# A nanobody against a helix and loop of an NMDAR2C-annotated protein

The nanobody covered a compact patch of its target, a protein from Pseudomonadota annotated as an N-methyl-D-aspartate receptor NMDAR2C subunit. A loop of aromatic and aliphatic side chains led into a short helical stretch, with an arginine and a lysine at the margins. All structures here were modelled, and every effect on binding was a computed judgement of the predicted interface, not a measurement.

Target sequence: MSIFEKSWARAWSGLGLQPDANLFEALMAAYAQPQRHYHGLQHLEECLGHFGQVRDLAEHPEEVEIALWFHDAVYDVRGASNERQSADWALRALLSCEASQPTQNRVEQLIMATRHDAAPVDGDERLLVDIDLSILGAAPERFAEYDGQIRAEYSWVPEPVYSMKRKEVLSSFLARPSIYSTPYFRGRFEAQARINLSAAIHP

Starting nanobody: QVQLQESGGGLVQPGGSLRLSCAASGSINSNTIVGWYRQAPGKQREPVAISWTGGRLDYAEPVKGRFTISRDNAQNKVYLQMNSLKPEDTAVYYCWLFDEDKFDVSWGQGTQVTVSS

Co-folded model of the target and the binder:
Amino acid sequence: MSIFEKSWARAWSGLGLQPDANLFEALMAAYAQPQRHYHGLQHLEECLGHFGQVRDLAEHPEEVEIALWFHDAVYDVRGASNERQSADWALRALLSCEASQPTQNRVEQLIMATRHDAAPVDGDERLLVDIDLSILGAAPERFAEYDGQIRAEYSWVPEPVYSMKRKEVLSSFLARPSIYSTPYFRGRFEAQARINLSAAIHP
Amino acid sequence: QVQLQESGGGLVQPGGSLRLSCAASGSINSNTIVGWYRQAPGKQREPVAISWTGGRLDYAEPVKGRFTISRDNAQNKVYLQMNSLKPEDTAVYYCWLFDEDKFDVSWGQGTQVTVSS
């Protein structure tokens, strides 16, 4: 059984919920879209793998796992509302199998935290955001691959515009007193992330 | 979709000048980045000049001091004044527009500039 099947079954079973029979394949198909160079199945697998290592740190581990599954479910590089639309998909799925309102609210907040435009406010948000940002602290070869994958997703953008906006995004992470909010991710990823980002900004 | 049409290209002697014009079918405003690319025979497209939001202008090293980009947002036009032209400036010149609000790009059809003695 794949990491995807194991994660999916564990998350829904742990909530005592049964999603629509077609949902798993619909999400797998979304992450398999050919235009997704970074934001595809590799990214999802990496997030689920990291979560497997830190599952015991989550207050609501099944909700974090569901949020990871949905956080890039809708992804259009030309769109302005990917996280909102991904959260809406998660809410429809949770509502359809009668998830509690607190579960729906927490999953929504977790997905919206991946916009990375505000500091996460609770422990599960911090953990999920750190997982999503773990790529910044990857080994240099994987970071270079990630960087090329992002360029490929934005291949239609003129190079000067891409370069300037990319530098702005990467600089915003480097400017933070710390990139990661949790001790686990700080200890494991912070130093390498700062090396990777500094090299990308100052080649 | 914004359509872009370049004009003003042609044949010119080294040391001469040309003014390229680019007419846009849609709005150019304070949230629009505009620029020029060129493609010489057998080479990849390369950036030439950029007019950023907020008024900042950038130029490729080979054209600094010789080329000037400008824009007329009221008339939806972009210009490239090319002075002291050299044979290595021979290329097809393309204007482009990036709309920050729509997060979208438009390219022109290109206009040929040939600098020949």

Residues are numbered sequentially along each chain, not by an antibody scheme. The target's patch comprised helical Tyr154, the loop residues Trp156, Val157 and Pro158, helical Glu159, Pro160, Val161, Met164 and Lys165, and Arg78 from a separate loop. Each variant was made from the best design so far, called the parent sequence, and compared with it.

## The CDR3 edge and the CDR2 face

The first variant was K102S, at a CDR3 lysine that had no consistent contact with the target. Predicted binding was sharply reduced. The nanobody could no longer be placed with confidence, which the contacts did not explain, and the starting sequence remained the parent.

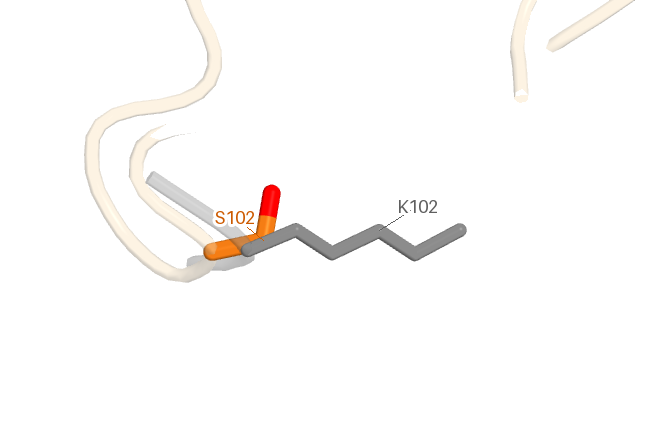
K102S, with no target residue near enough to draw; close-ups show old side chains in gray, new ones in orange and target residues in blue. Throughout, dashed lines are the polar contacts of just the one model drawn; the text counts only contacts that most of the models share.

W52I replaced a CDR2 tryptophan that lay against the target's Pro160, Val161 and Met164. The mutation greatly reduced predicted binding and left no reliable model of the complex. A branched aliphatic side chain probably could not cover this surface as a flat ring did.

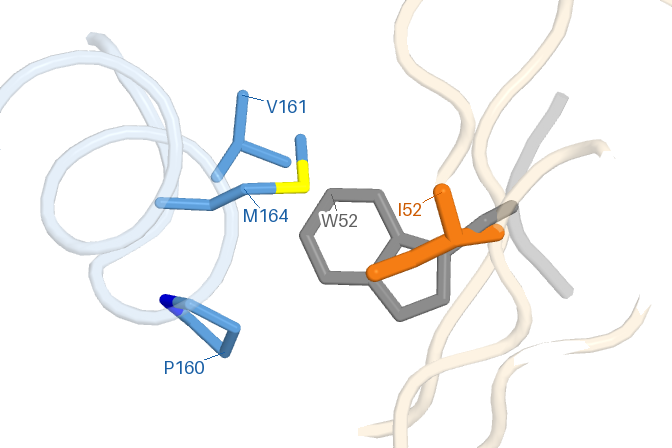
W52I beside target Pro160, Val161 and Met164.

W52F put a smaller aromatic ring against the same residues. Again predicted binding fell steeply, and the placement was uncertain. Aromatic character alone was apparently not enough with the neighbours this parent supplied.

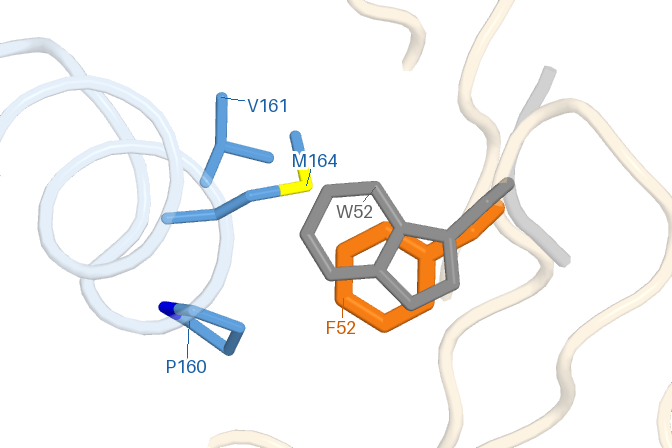
W52F with target Pro160, Val161 and Met164.

## CDR1, CDR3 and the surface around target Val161

R56K, F98Y and E100Q came together. Arg56 in CDR2 had grazed the target's Met164, while in CDR3 Phe98 rested on Val157 and Val161 and Glu100 formed a salt bridge with Lys165. Predicted binding was much reduced, with no dependable docking. Losing the charge pair or pressing a hydroxyl against valines could each have been costly, but the effects were not separable.

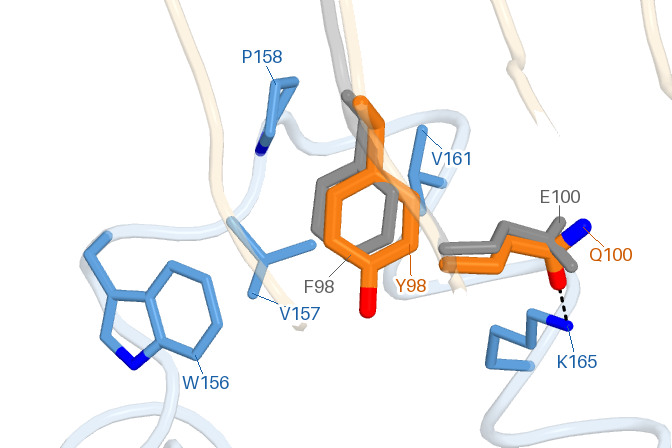
F98Y and E100Q near target Val157, Val161 and Lys165.

Another variant combined I33E, K102N and F103G. Ile33 in CDR1 had touched the target's Val161, Lys102 had no regular partner, and Phe103 lay against Tyr154 and Trp156. A large reduction in predicted binding followed, and the complex became poorly defined. Glutamate brought charge to a nonpolar contact and glycine removed a whole ring, both plausible causes.

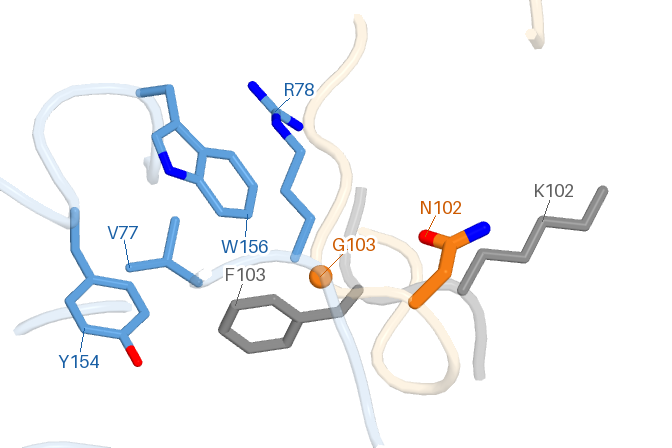
F103G and K102N overlaid on the parent's pose, near target Arg78, Tyr154 and Trp156.

I33N with F98Y changed two side chains that met the target's Val161, with Phe98 also reaching Val157. The pair strongly reduced predicted binding, and no trustworthy arrangement emerged. Both added polar groups where valines offered no side-chain hydrogen bonds, so the cost of shedding water may have gone unrepaid.

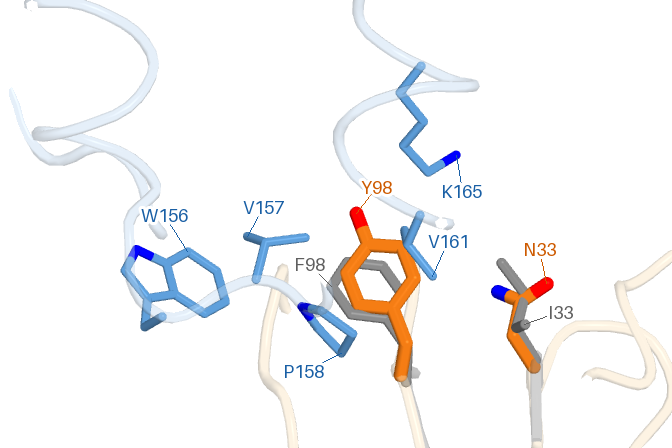
F98Y and I33N superimposed on the parent's pose, by target Val157 and Val161.

## Target Tyr154, Trp156 and Arg78

R56D reversed the charge of the residue skimming the target's Met164, and the accompanying F103Y added a hydroxyl to the ring on Tyr154 and Trp156. Predicted binding dropped far below the parent's. With no credible model to inspect, neither mutation could be singled out.

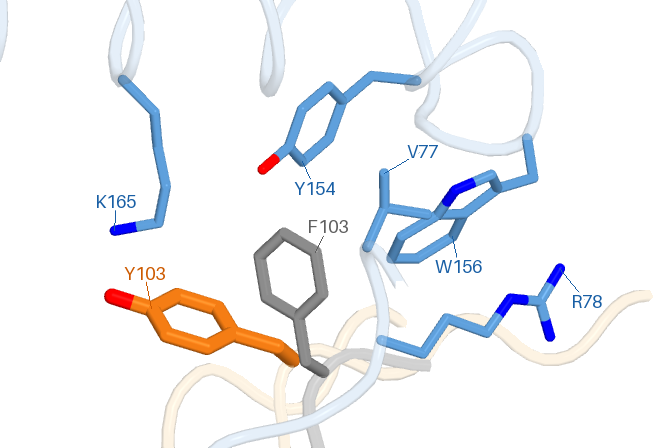
F103Y among target Arg78, Tyr154, Trp156 and Lys165.

I33F and D104F placed rings where Ile33 had met the target's Val161 and where Asp104, in CDR3, had paired with Arg78. Here predicted binding was heavily reduced and the nanobody's position was unresolved. The salt bridge was necessarily lost, and a ring at position 33 may have crowded its neighbours.

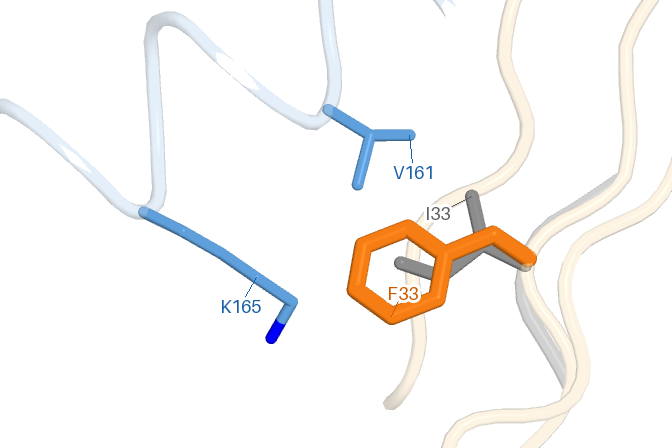
I33F laid onto the parent's pose, with target Val161 and Lys165.

I33V, F103E and D104R altered the contacts with the target's Val161, its Tyr154 and Trp156, and its Arg78, respectively. The result was greatly reduced predicted binding, without a convincing complex. Valine was a mild substitution, so the likelier culprits were an acid facing aromatic rings and one arginine facing another.

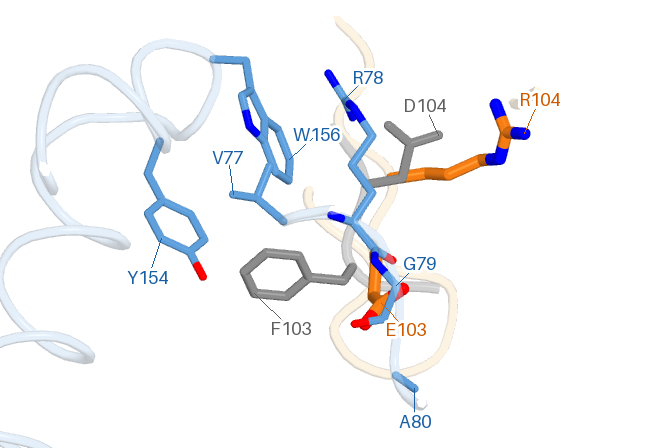
F103E and D104R overlaid on the parent's pose, near target Arg78, Tyr154 and Trp156.

R56S, K102S and F103W replaced the arginine brushing the target's Met164, the unpartnered lysine, and the ring on Tyr154 and Trp156. Predicted binding improved, and this variant became the parent sequence.

Trp103 kept the old aromatic contacts, extended to the target's Val157 and Lys165, and made a backbone hydrogen bond with Trp156. Ser102 made a backbone hydrogen bond with Arg78, while Ser56 had no lasting contact. The larger indole seemed a likely contributor because it spanned more of the patch, although no mutation was isolated. K102S alone had greatly reduced predicted binding, so its effect evidently depended on its companions.

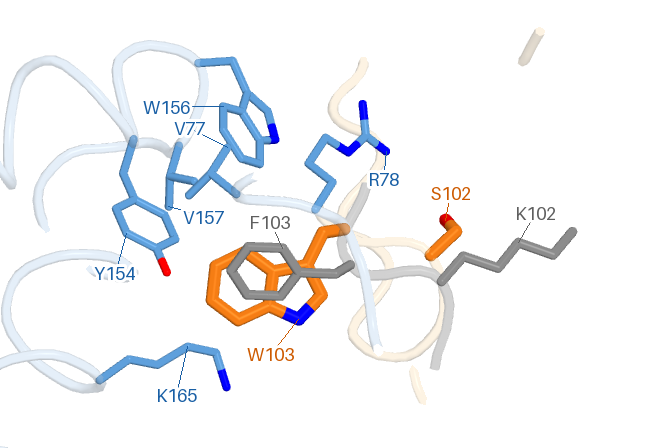
F103W and K102S with target Arg78, Tyr154, Trp156, Val157 and Lys165.

## Target Pro160 and the CDR3 contacts

I50N changed a CDR2 isoleucine that sat against the target's Pro160. This single mutation improved predicted binding and was carried forward. Asn50 still touched Pro160, so the contacts offered no clear reason, though the position evidently did not require a hydrophobic side chain.

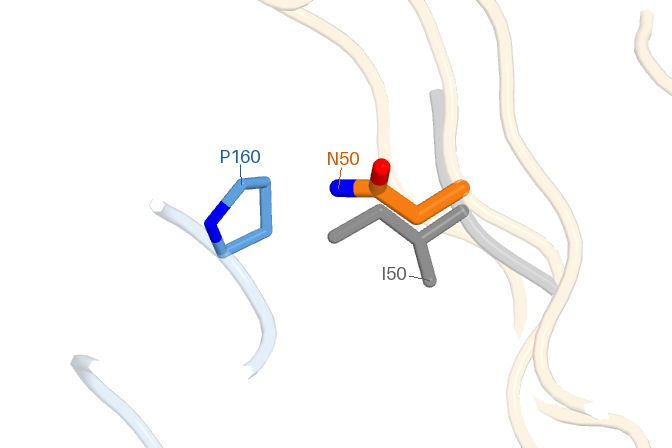
I50N next to target Pro160.

S102E and W103F were then combined. Ser102 had supplied the hydrogen bond to the target's Arg78, and Trp103 had spanned Tyr154, Trp156, Val157 and Lys165. Predicted binding was reduced by a wide margin, so the parent was kept.

Glu102 found no stable partner, despite its charge and the nearby Arg78. Phe103 retained only Tyr154 and Trp156, without the backbone hydrogen bond, and the nanobody's Phe98 lost a contact with Lys165 that it had in the parent. This supported the value of Ser102 and Trp103 as a pair without dividing the credit.

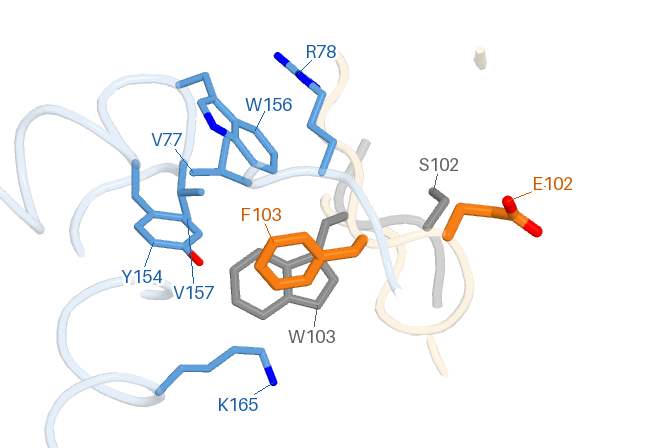
W103F and S102E with target Arg78, Tyr154, Trp156, Val157 and Lys165.

F98I, D104S and V105A all fell in CDR3. Phe98 had covered the target's Val157, Val161 and Lys165, Asp104 had bridged to Arg78, and Val105 had leaned on Trp156 and Pro158. Together they caused a steep reduction in predicted binding, leaving the docking ambiguous. Smaller side chains probably gave up nonpolar contact, and serine could not replace the charge pair.

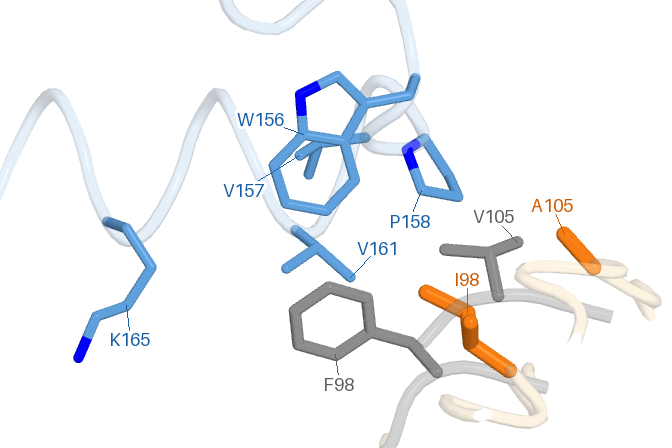
F98I and V105A near target Trp156, Val157, Pro158, Val161 and Lys165.

F98D alone exchanged the ring on the target's Val157, Val161 and Lys165 for a short acid. Predicted binding was severely reduced, and no firm placement was obtained. Any attraction to Lys165 presumably could not offset losing the ring and setting a charge against valines.

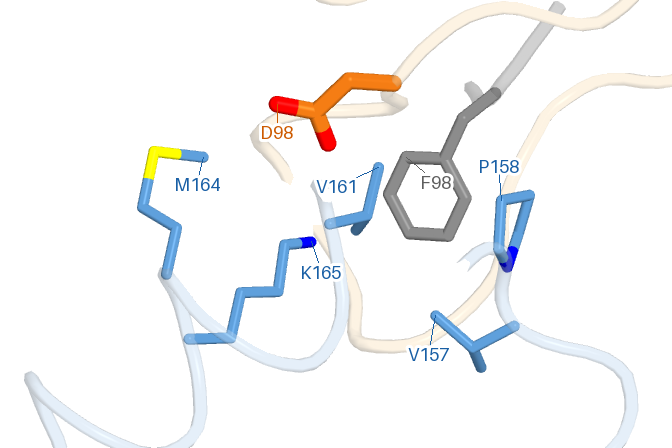
F98D facing target Val157, Val161 and Lys165.

## CDR2 and CDR3 along the proline-bearing stretch

N50S and W52F shrank neighbouring CDR2 side chains. Asn50 had touched the target's Pro160, and Trp52 had covered Pro160, Val161 and Met164. The variant showed improved predicted binding and took over as the parent sequence.

Ser50 only skimmed Pro160, and Phe52 kept Pro160 and Met164 but left Val161. Elsewhere, the nanobody's Glu100 regained close side-chain contact with Lys165. The smaller pair may have let the nanobody settle differently. Since W52F had greatly reduced predicted binding in the starting sequence, phenylalanine probably needed the smaller residue at position 50, the other accumulated mutations, or both.

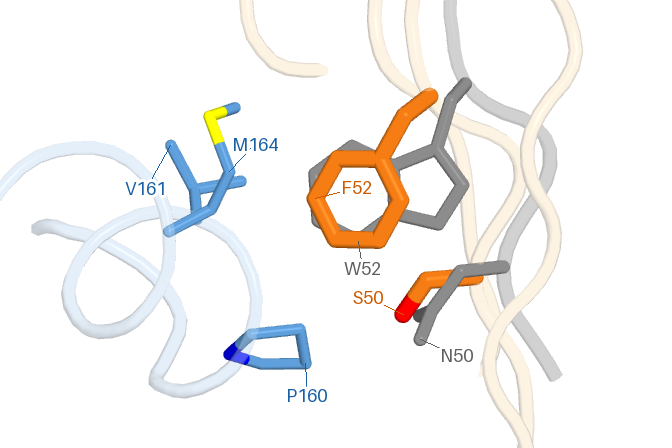
W52F and N50S beside target Pro160, Val161 and Met164.

F98Q and V105Y replaced the ring on the target's Val157, Val161 and Lys165 and the valine on Trp156 and Pro158. With these mutations predicted binding was far lower, and the model gave no secure orientation. Glutamine was probably too polar for the valines, and tyrosine may have been too bulky for its site. The parent was retained.

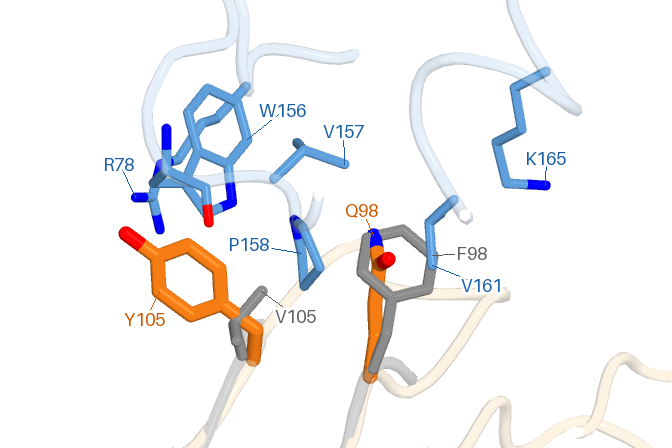
F98Q and V105Y superimposed on the parent's pose, near target Trp156, Val157, Pro158, Val161 and Lys165.

## The interface as a whole

The best design carried I50S, W52F, R56S, K102S and F103W. Its predicted binding was greatly improved over the start, and its interface was modelled with confidence.

Final nanobody: QVQLQESGGGLVQPGGSLRLSCAASGSINSNTIVGWYRQAPGKQREPVASSFTGGSLDYAEPVKGRFTISRDNAQNKVYLQMNSLKPEDTAVYYCWLFDEDSWDVSWGQGTQVTVSS

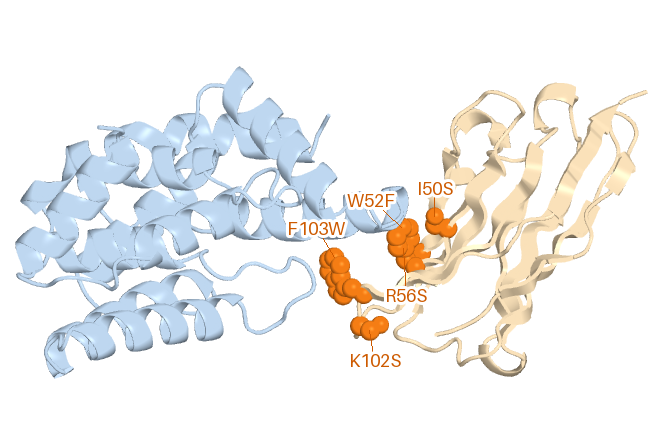
The final complex, with the target in pale blue, the nanobody in pale orange and side chains that differ from the start as orange spheres.

The predictions favored a nonpolar centre on the nanobody: Phe98 over the target's Val157 and Val161, Ile33 against Val161, and Val105 against Trp156 and Pro158. Beside it they favored a broad ring, Trp103, reaching from Tyr154 to Lys165, in combination with serines at 56 and 102. Over Pro160 and Met164 they favored an aromatic residue at 52, with phenylalanine succeeding alongside a small, polar Ser50.

The acids Glu100 and Asp104 paired with the target's Lys165 and Arg78 and appeared worth keeping, although neither was mutated alone. The nanobody's Tyr37, Pro47 and Trp96 supported the stretch from Pro158 to Val161, with Tyr37 hydrogen bonding to the Glu159 backbone, but were never varied.

The predictions argued against polar or charged side chains facing the target's valines, against losing the rings at 52, 98 and 103, and against removing either salt bridge. They also cautioned against judging a mutation in only one background, since K102S and W52F each reduced predicted binding alone yet belonged to the best design.